The target is a metal-sensitive transcriptional regulator from Actinomycetes, or possibly one domain of it. The binding site runs along its helices toward the C-terminus, a stretch of nonpolar side chains bordered by charged and polar ones. The binder is a helical miniprotein of 65 residues.

Target sequence: MPEKKRYLARLKRIEGQVRGVHRMVDEDEYCIDVLTQITAVQSALKGVALALLDDHMQHCVLHAAQQGGDEAVEKLDEVSAAVARLVK

Starting binder: MSKEEEKERIKRRLKKIYERLSRLLEKLKEEIENADDDDEDYEFEIELYFFIERFLRVLKRLLEQ

In silico complex, binder last:
Amino acid sequence: MPEKKRYLARLKRIEGQVRGVHRMVDEDEYCIDVLTQITAVQSALKGVALALLDDHMQHCVLHAAQQGGDEAVEKLDEVSAAVARLVK
Amino acid sequence: MSKEEEKERIKRRLKKIYERLSRLLEKLKEEIENADDDDEDYEFEIELYFFIERFLRVLKRLLEQ
């Protein structure tokens, strides 16, 4: 996966955010503040998911333009299915 | 299967993917337009919308080959 180092850094930051939520609950912080932080974690994860999907789609497109064939279409179909899961 | 027949079959599969994404784009557009005050992920929905548009443009180019 290209840009692996960048993705890992983003995920490491999200790990820290989750540890922060754990601490907030352990310390009995206000529920709405905890919910706000959970929402921030969800948004960060969705951003990483879309970035990963975009990078993968670009590689699948390049493969399809160069070679075509059933494998290329199957990979593009997998991306379309992943998109379907992201749309409510 | 001849090369011509395989190419046509691949194009039919690409068209099905295109149609699926077109339907998803319309659904997402409607959701964005009807978003209420507590939509927590409006920015994500906008980014996803533009992602699907890019995907559709690429599929169209592949279909035109």

All structures and outcomes here are computed predictions, and none comes from a binding experiment. Each step makes several substitutions in the template, the best design so far. Substituted residues always belong to the binder, and the residues they touch belong to the target.

What happens with I10->R, R20->A and L62->A? I10 rests on the target's G69, D70 and V73, R20 pairs with D77 and hydrogen-bonds to S80, and L62 touches A64 and A65. The variant is expected to be a weaker binder. R10 pairs with D70, but the binder's R13 stops doing so, and the alanines reach almost nothing, probably a net loss.

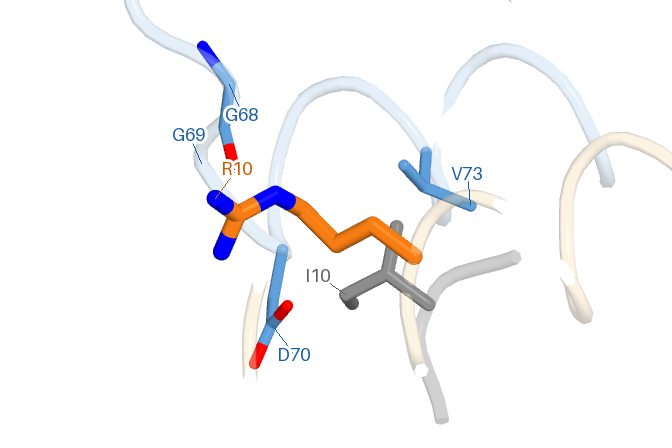
I10->R beside G68, G69, D70 and V73, with the old side chain gray, the new one orange and target residues blue. Dashes in these pictures mark polar contacts in a single prediction; the discussion ignores those that don't recur across predictions.

How about R13->V, E31->Q and F51->Y? R13 pairs with D70, E31 grazes K88, and F51 nestles among L50, L53, D54, M57 and V83. A much weaker binder is expected. V13 cannot form a salt bridge, and Y51 hydrogen-bonds to the L53 backbone while leaving L50 and M57. Its hydroxyl may sit poorly in this largely nonpolar patch.

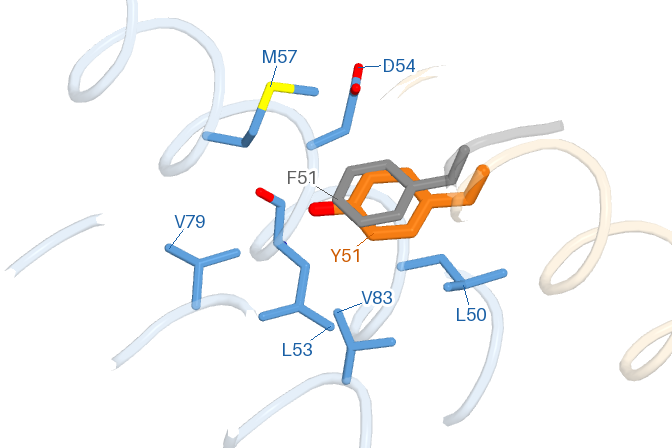
F51->Y among L50, L53, D54, M57, V79 and V83.

What do E6->Q, R13->L, I17->M and F44->E do? E6 and R13 lie by D70, I17 covers L76 and D77, and F44 meets K46, L50 and L86. This design is expected to bind far more weakly. It has no reliable modelled placement, so blame is uncertain, though a charge beside two leucines is a plausible liability.

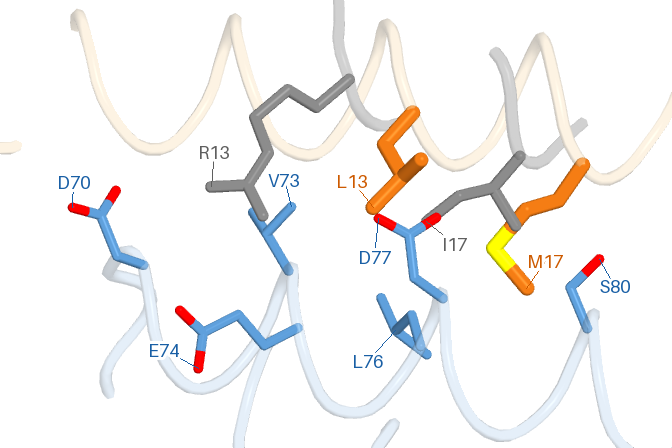
R13->L and I17->M near D70, V73, L76 and D77.

And R9->N, R20->L, L21->I and L48->I? The arginines pair with D70 and D77, L21 touches S80 and V83, and L48 touches L86 and V87. Again, a much weaker binder is expected. Both salt bridges vanish and I21 loses V83, which may explain the drop. I48 keeps its partners.

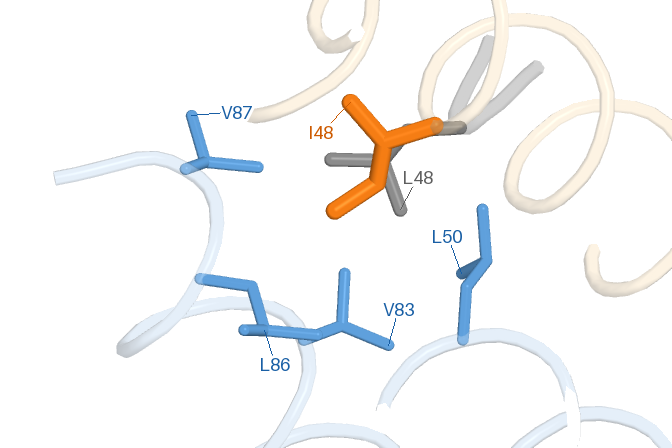
L48->I beside L50, V83, L86 and V87.

What follows from I17->W, D41->W and F55->V? I17 lies against L76 and D77, D41 pairs with K46, and F55 spans M57, L76, V79 and S80. The result is expected to be a far weaker binder, and its position on the target is unresolved. Tryptophan might crowd position 17, while valine might leave a hollow at 55.

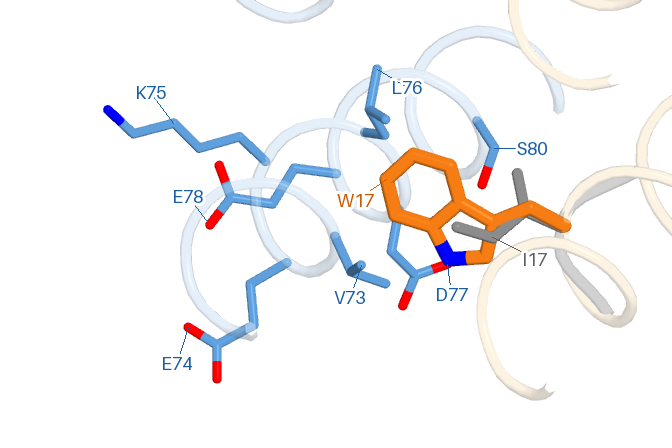
I17->W near V73, L76, D77 and S80, with the variant laid onto the template's pose.

How does the binder take L24->R, E31->A, F44->V and L62->A? L24 covers V83, A84 and V87, E31 grazes K88, F44 meets K46, L50 and L86, and L62 touches A64 and A65. It is expected to become much weaker. R24 keeps only A84, V44 leaves both leucines, and the alanines make no lasting contact. Exposing so much nonpolar surface is probably costly.

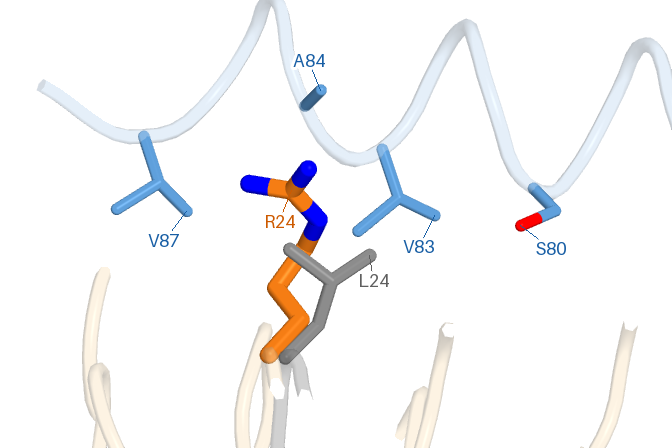
L24->R beside S80, V83, A84 and V87.

What about E6->L, L21->F and E45->D? E6 sits near the like-charged D70, L21 touches S80 and V83, and E45 has no regular partner. The expectation is a far weaker binder. F21 keeps both contacts, but the binder's neighboring R20 loses its salt bridge to D77, suggesting that the ring disturbs the local fit.

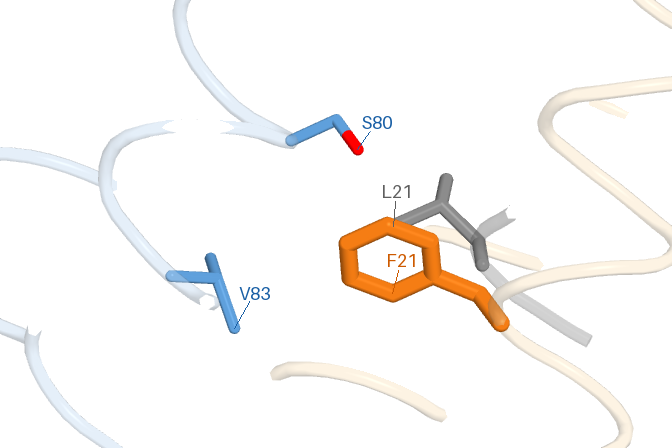
L21->F against S80 and V83.

Where do R9->K, R13->N and K27->W lead? Both arginines pair with D70, and K27 leans on V87. The variant is expected to be a much weaker binder. With no dependable model of the complex, contacts cannot explain why.

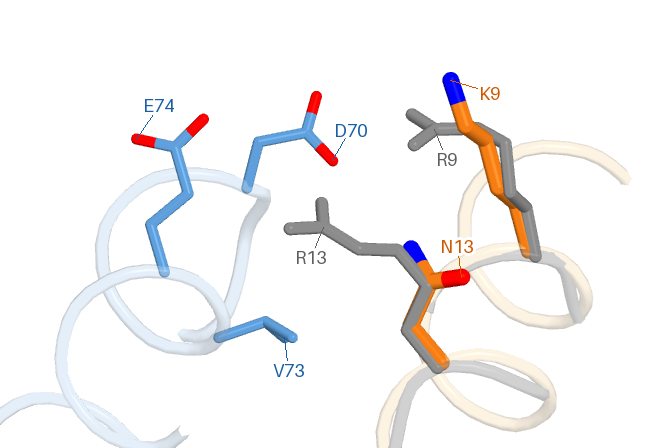
R13->N and R9->K near D70, V73 and E74, with the variant laid onto the template's pose.

What comes of L21->N, L24->M and L28->V? L21 touches S80 and V83, L24 covers V83, A84 and V87, and L28 has no regular partner. This design is expected to be a stronger binder, and it becomes the template. N21 hydrogen-bonds to S80, M24 keeps all three contacts, and V28 reaches V87. A small amide plausibly suits the serine hydroxyl, though the three substitutions share the credit.

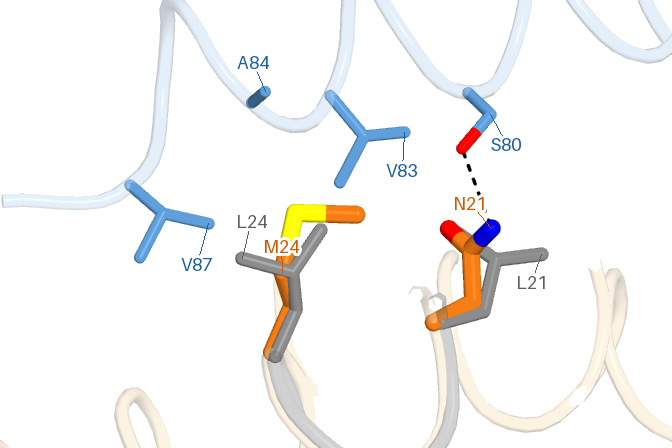
L24->M and L21->N beside S80, V83, A84 and V87.

What is the effect of R13->M, E31->K and F51->Y? R13 pairs with D70, E31 now touches K88, and F51's patch includes V79. A weaker binder is expected. Y51 keeps its neighbors this time and again bonds to the L53 backbone. M13 loses the salt bridge, and K31 puts a positive charge near K88, so the tyrosine need not be responsible.

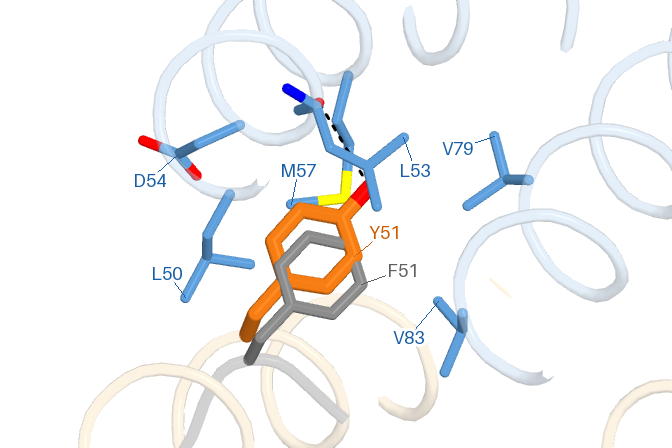
F51->Y among L50, L53, D54, M57, V79 and V83.

How do M24->H, E40->P, D41->F and V58->I fare? M24 covers V83, A84 and V87, E40 touches T39, D41 pairs with K46 and K88, and V58 touches V61. The variant is expected to be a stronger binder, and all four carry forward into the template. H24 keeps the same partners, P40's backbone hydrogen-bonds to S43, F41 lies across T39, Q42, S43 and K46, and I58 adds M57. Broader packing may outweigh the lost salt bridges.

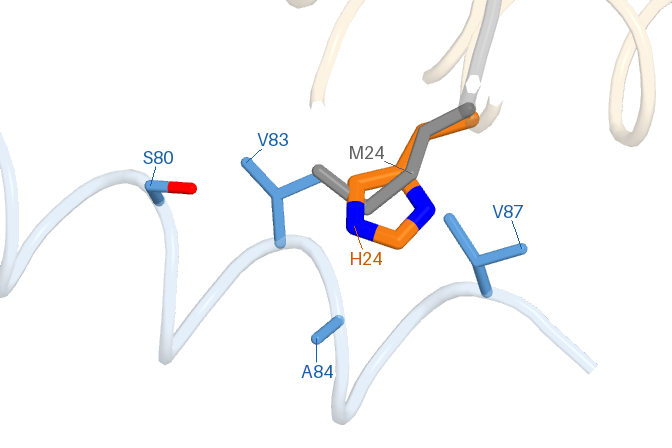
M24->H beside S80, V83, A84 and V87.

What happens with A35->S, E43->G and F44->V? Only F44 has regular partners, K46, L50 and L86. The design is expected to be about as strong a binder, and the template stays. V44 keeps only K46, which also gains a salt bridge from the binder's E45. The ring at 44 seems dispensable here, perhaps because F41 lies nearby.

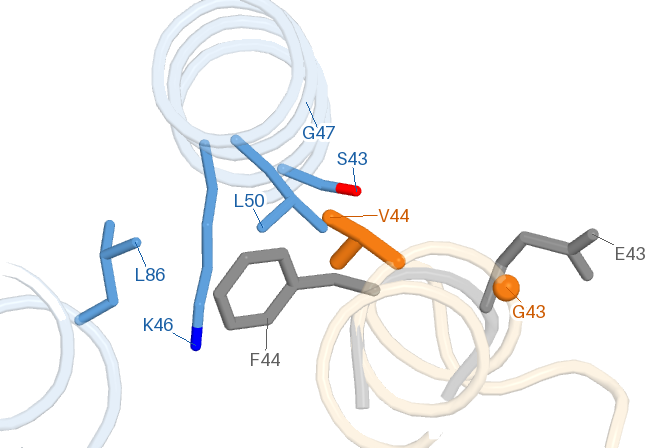
F44->V and E43->G near the target's S43, K46, L50 and L86.

And R9->M, F41->H, L59->F and L62->F? R9 pairs with D70, F41 covers T39, Q42, S43 and K46, L59 grazes L76, and L62 touches A64. This one is expected to be a weaker binder. M9 loses its partner, and H41 hydrogen-bonds to S43 but leaves Q42 and K46. Both new phenylalanines reach L76 as the binder's I17 loses it, so they may displace useful packing.

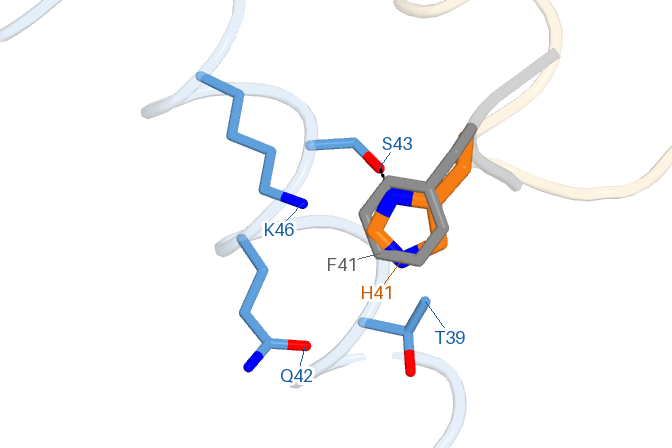
F41->H beside T39, Q42, S43 and K46.

What do I10->R, S22->L and E47->K bring? I10 rests on G69, D70 and V73, S22 has no regular partner, and E47 grazes L50. Expected binding strength is essentially unchanged, so none is kept. R10 again takes over R13's salt bridge to D70, apparently an even trade. That hints that the alanines caused the first step's decline.

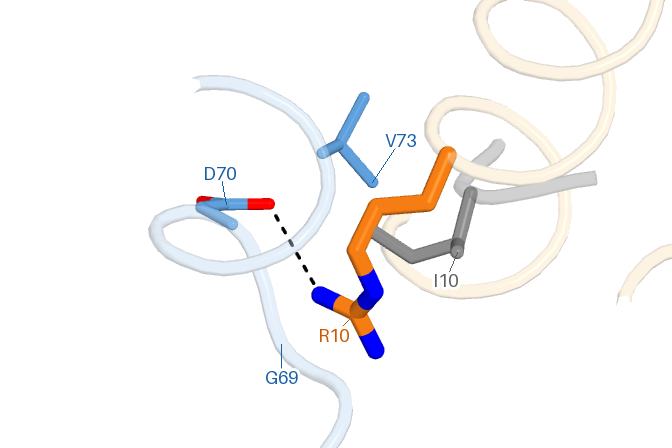
I10->R beside G69, D70 and V73.

How about R13->L, P40->Q, F55->M and L62->W? R13 pairs with D70, P40 meets T39 and S43, F55 spans M57, L76, V79 and S80, and L62 touches A64. A far weaker binder is expected. Although Q40 and W62 add contacts, M55 loses V79 and S80, and D70 loses its salt bridges from both positions 9 and 13. Gains at the edges seem unable to repay those losses.

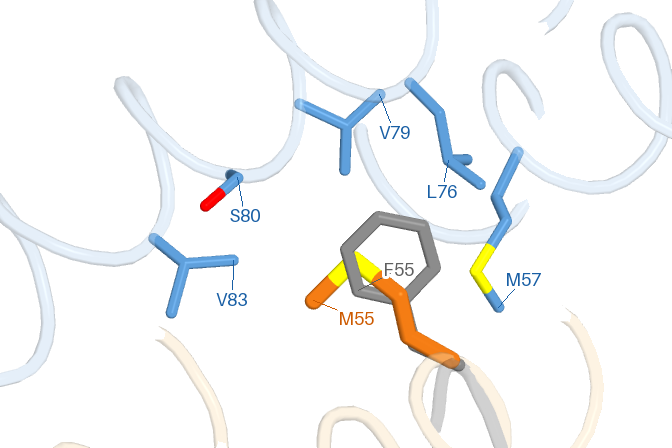
F55->M among M57, L76, V79, S80 and V83.

What follows from R9->L, I10->M, V28->L and R54->K? R9 and I10 meet D70, V28 touches V87, and the binder's R54 pairs with the target's D54. The variant is expected to be neither a stronger nor a weaker binder, and the template stands. L9 and L28 lose contact and M10 leaves D70, but K54 preserves the salt bridge and adds M57. R9 may be expendable while R13 remains.

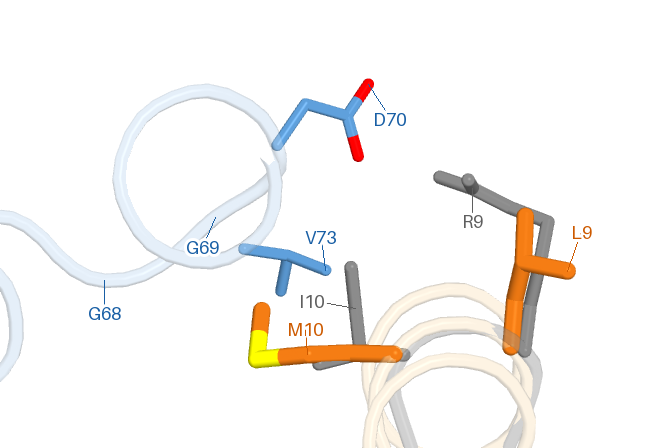
I10->M and R9->L near G68, G69, D70 and V73.

Where do N21->L, H24->D, V28->W and R54->N lead? N21 bonds to S80, H24 covers V83, A84 and V87, V28 touches V87, and R54 pairs with the target's D54. The design is expected to be a much weaker binder. L21 swaps the hydrogen bond for packing, W28 stays on V87, and N54 loses the salt bridge. D24 hardly reaches its patch, which probably disfavors a short, charged side chain.

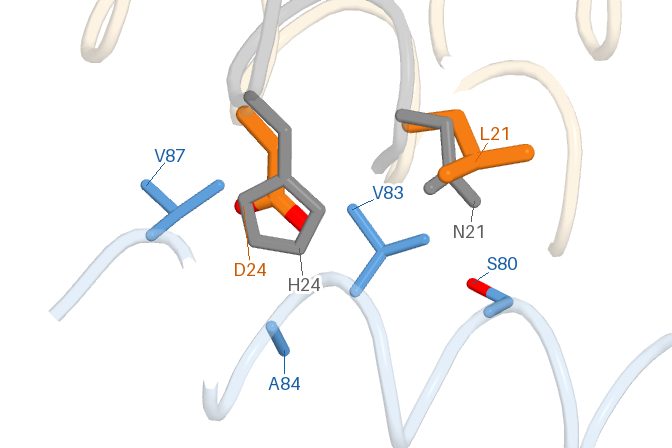
H24->D and N21->L beside S80, V83, A84 and V87.

What comes of N21->E, L48->K and L59->A? N21 bonds to S80, L48 sits among L50, L86 and V87, and L59 grazes L76. The expected result is a far weaker binder. E21 still bonds to S80 and A59 still grazes L76, but K48 retains only V87. A charge in that nonpolar cluster is a likely cause.

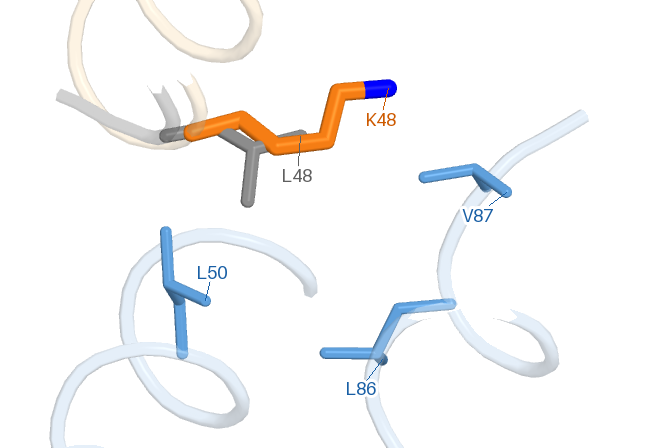
L48->K beside L50, L86 and V87.

The best design overall comes from the eleventh step and carries L21->N, L24->H, L28->V, E40->P, D41->F and V58->I. It is expected to be a stronger binder than the start, with a confidently modelled interface.

Final binder: MSKEEEKERIKRRLKKIYERNSRHLEKVKEEIENADDDDPFYEFEIELYFFIERFLRILKRLLEQ

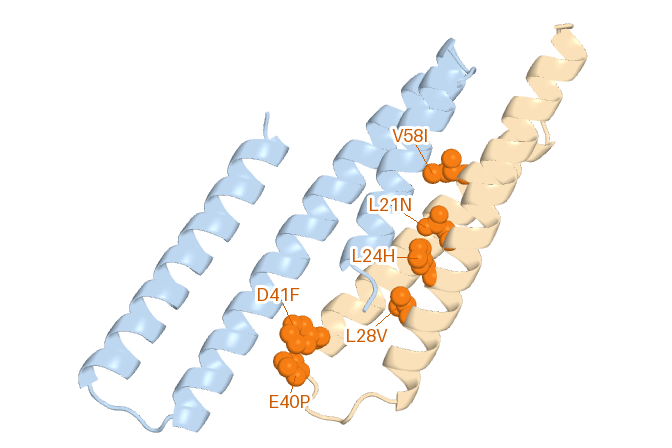
The final complex, with the target pale blue, the binder pale orange and side chains that differ from the start as orange spheres.

Because substitutions came in groups, lessons about single positions are inferences. The predictions favor a nonpolar core, with the binder's I17, L48, F51 and F55 covering the target's L50, M57, L76, V79, V83 and L86. Position 24 suits an uncharged side chain that spans V83, A84 and V87. The favored design also has asparagine at 21 for the target's S80, proline and phenylalanine at 40 and 41 by T39 and S43, and isoleucine at 58 by M57 and V61.

Around that core, the predictions favor positive partners for the target's acids: R13 for D70, R20 for D77, and arginine or lysine at 54 for D54. Binder positions 9, 10 and 44 show some latitude. They argue against charges at 24 or 48, smaller side chains at 55, and extra bulk at 17, 21 or 62.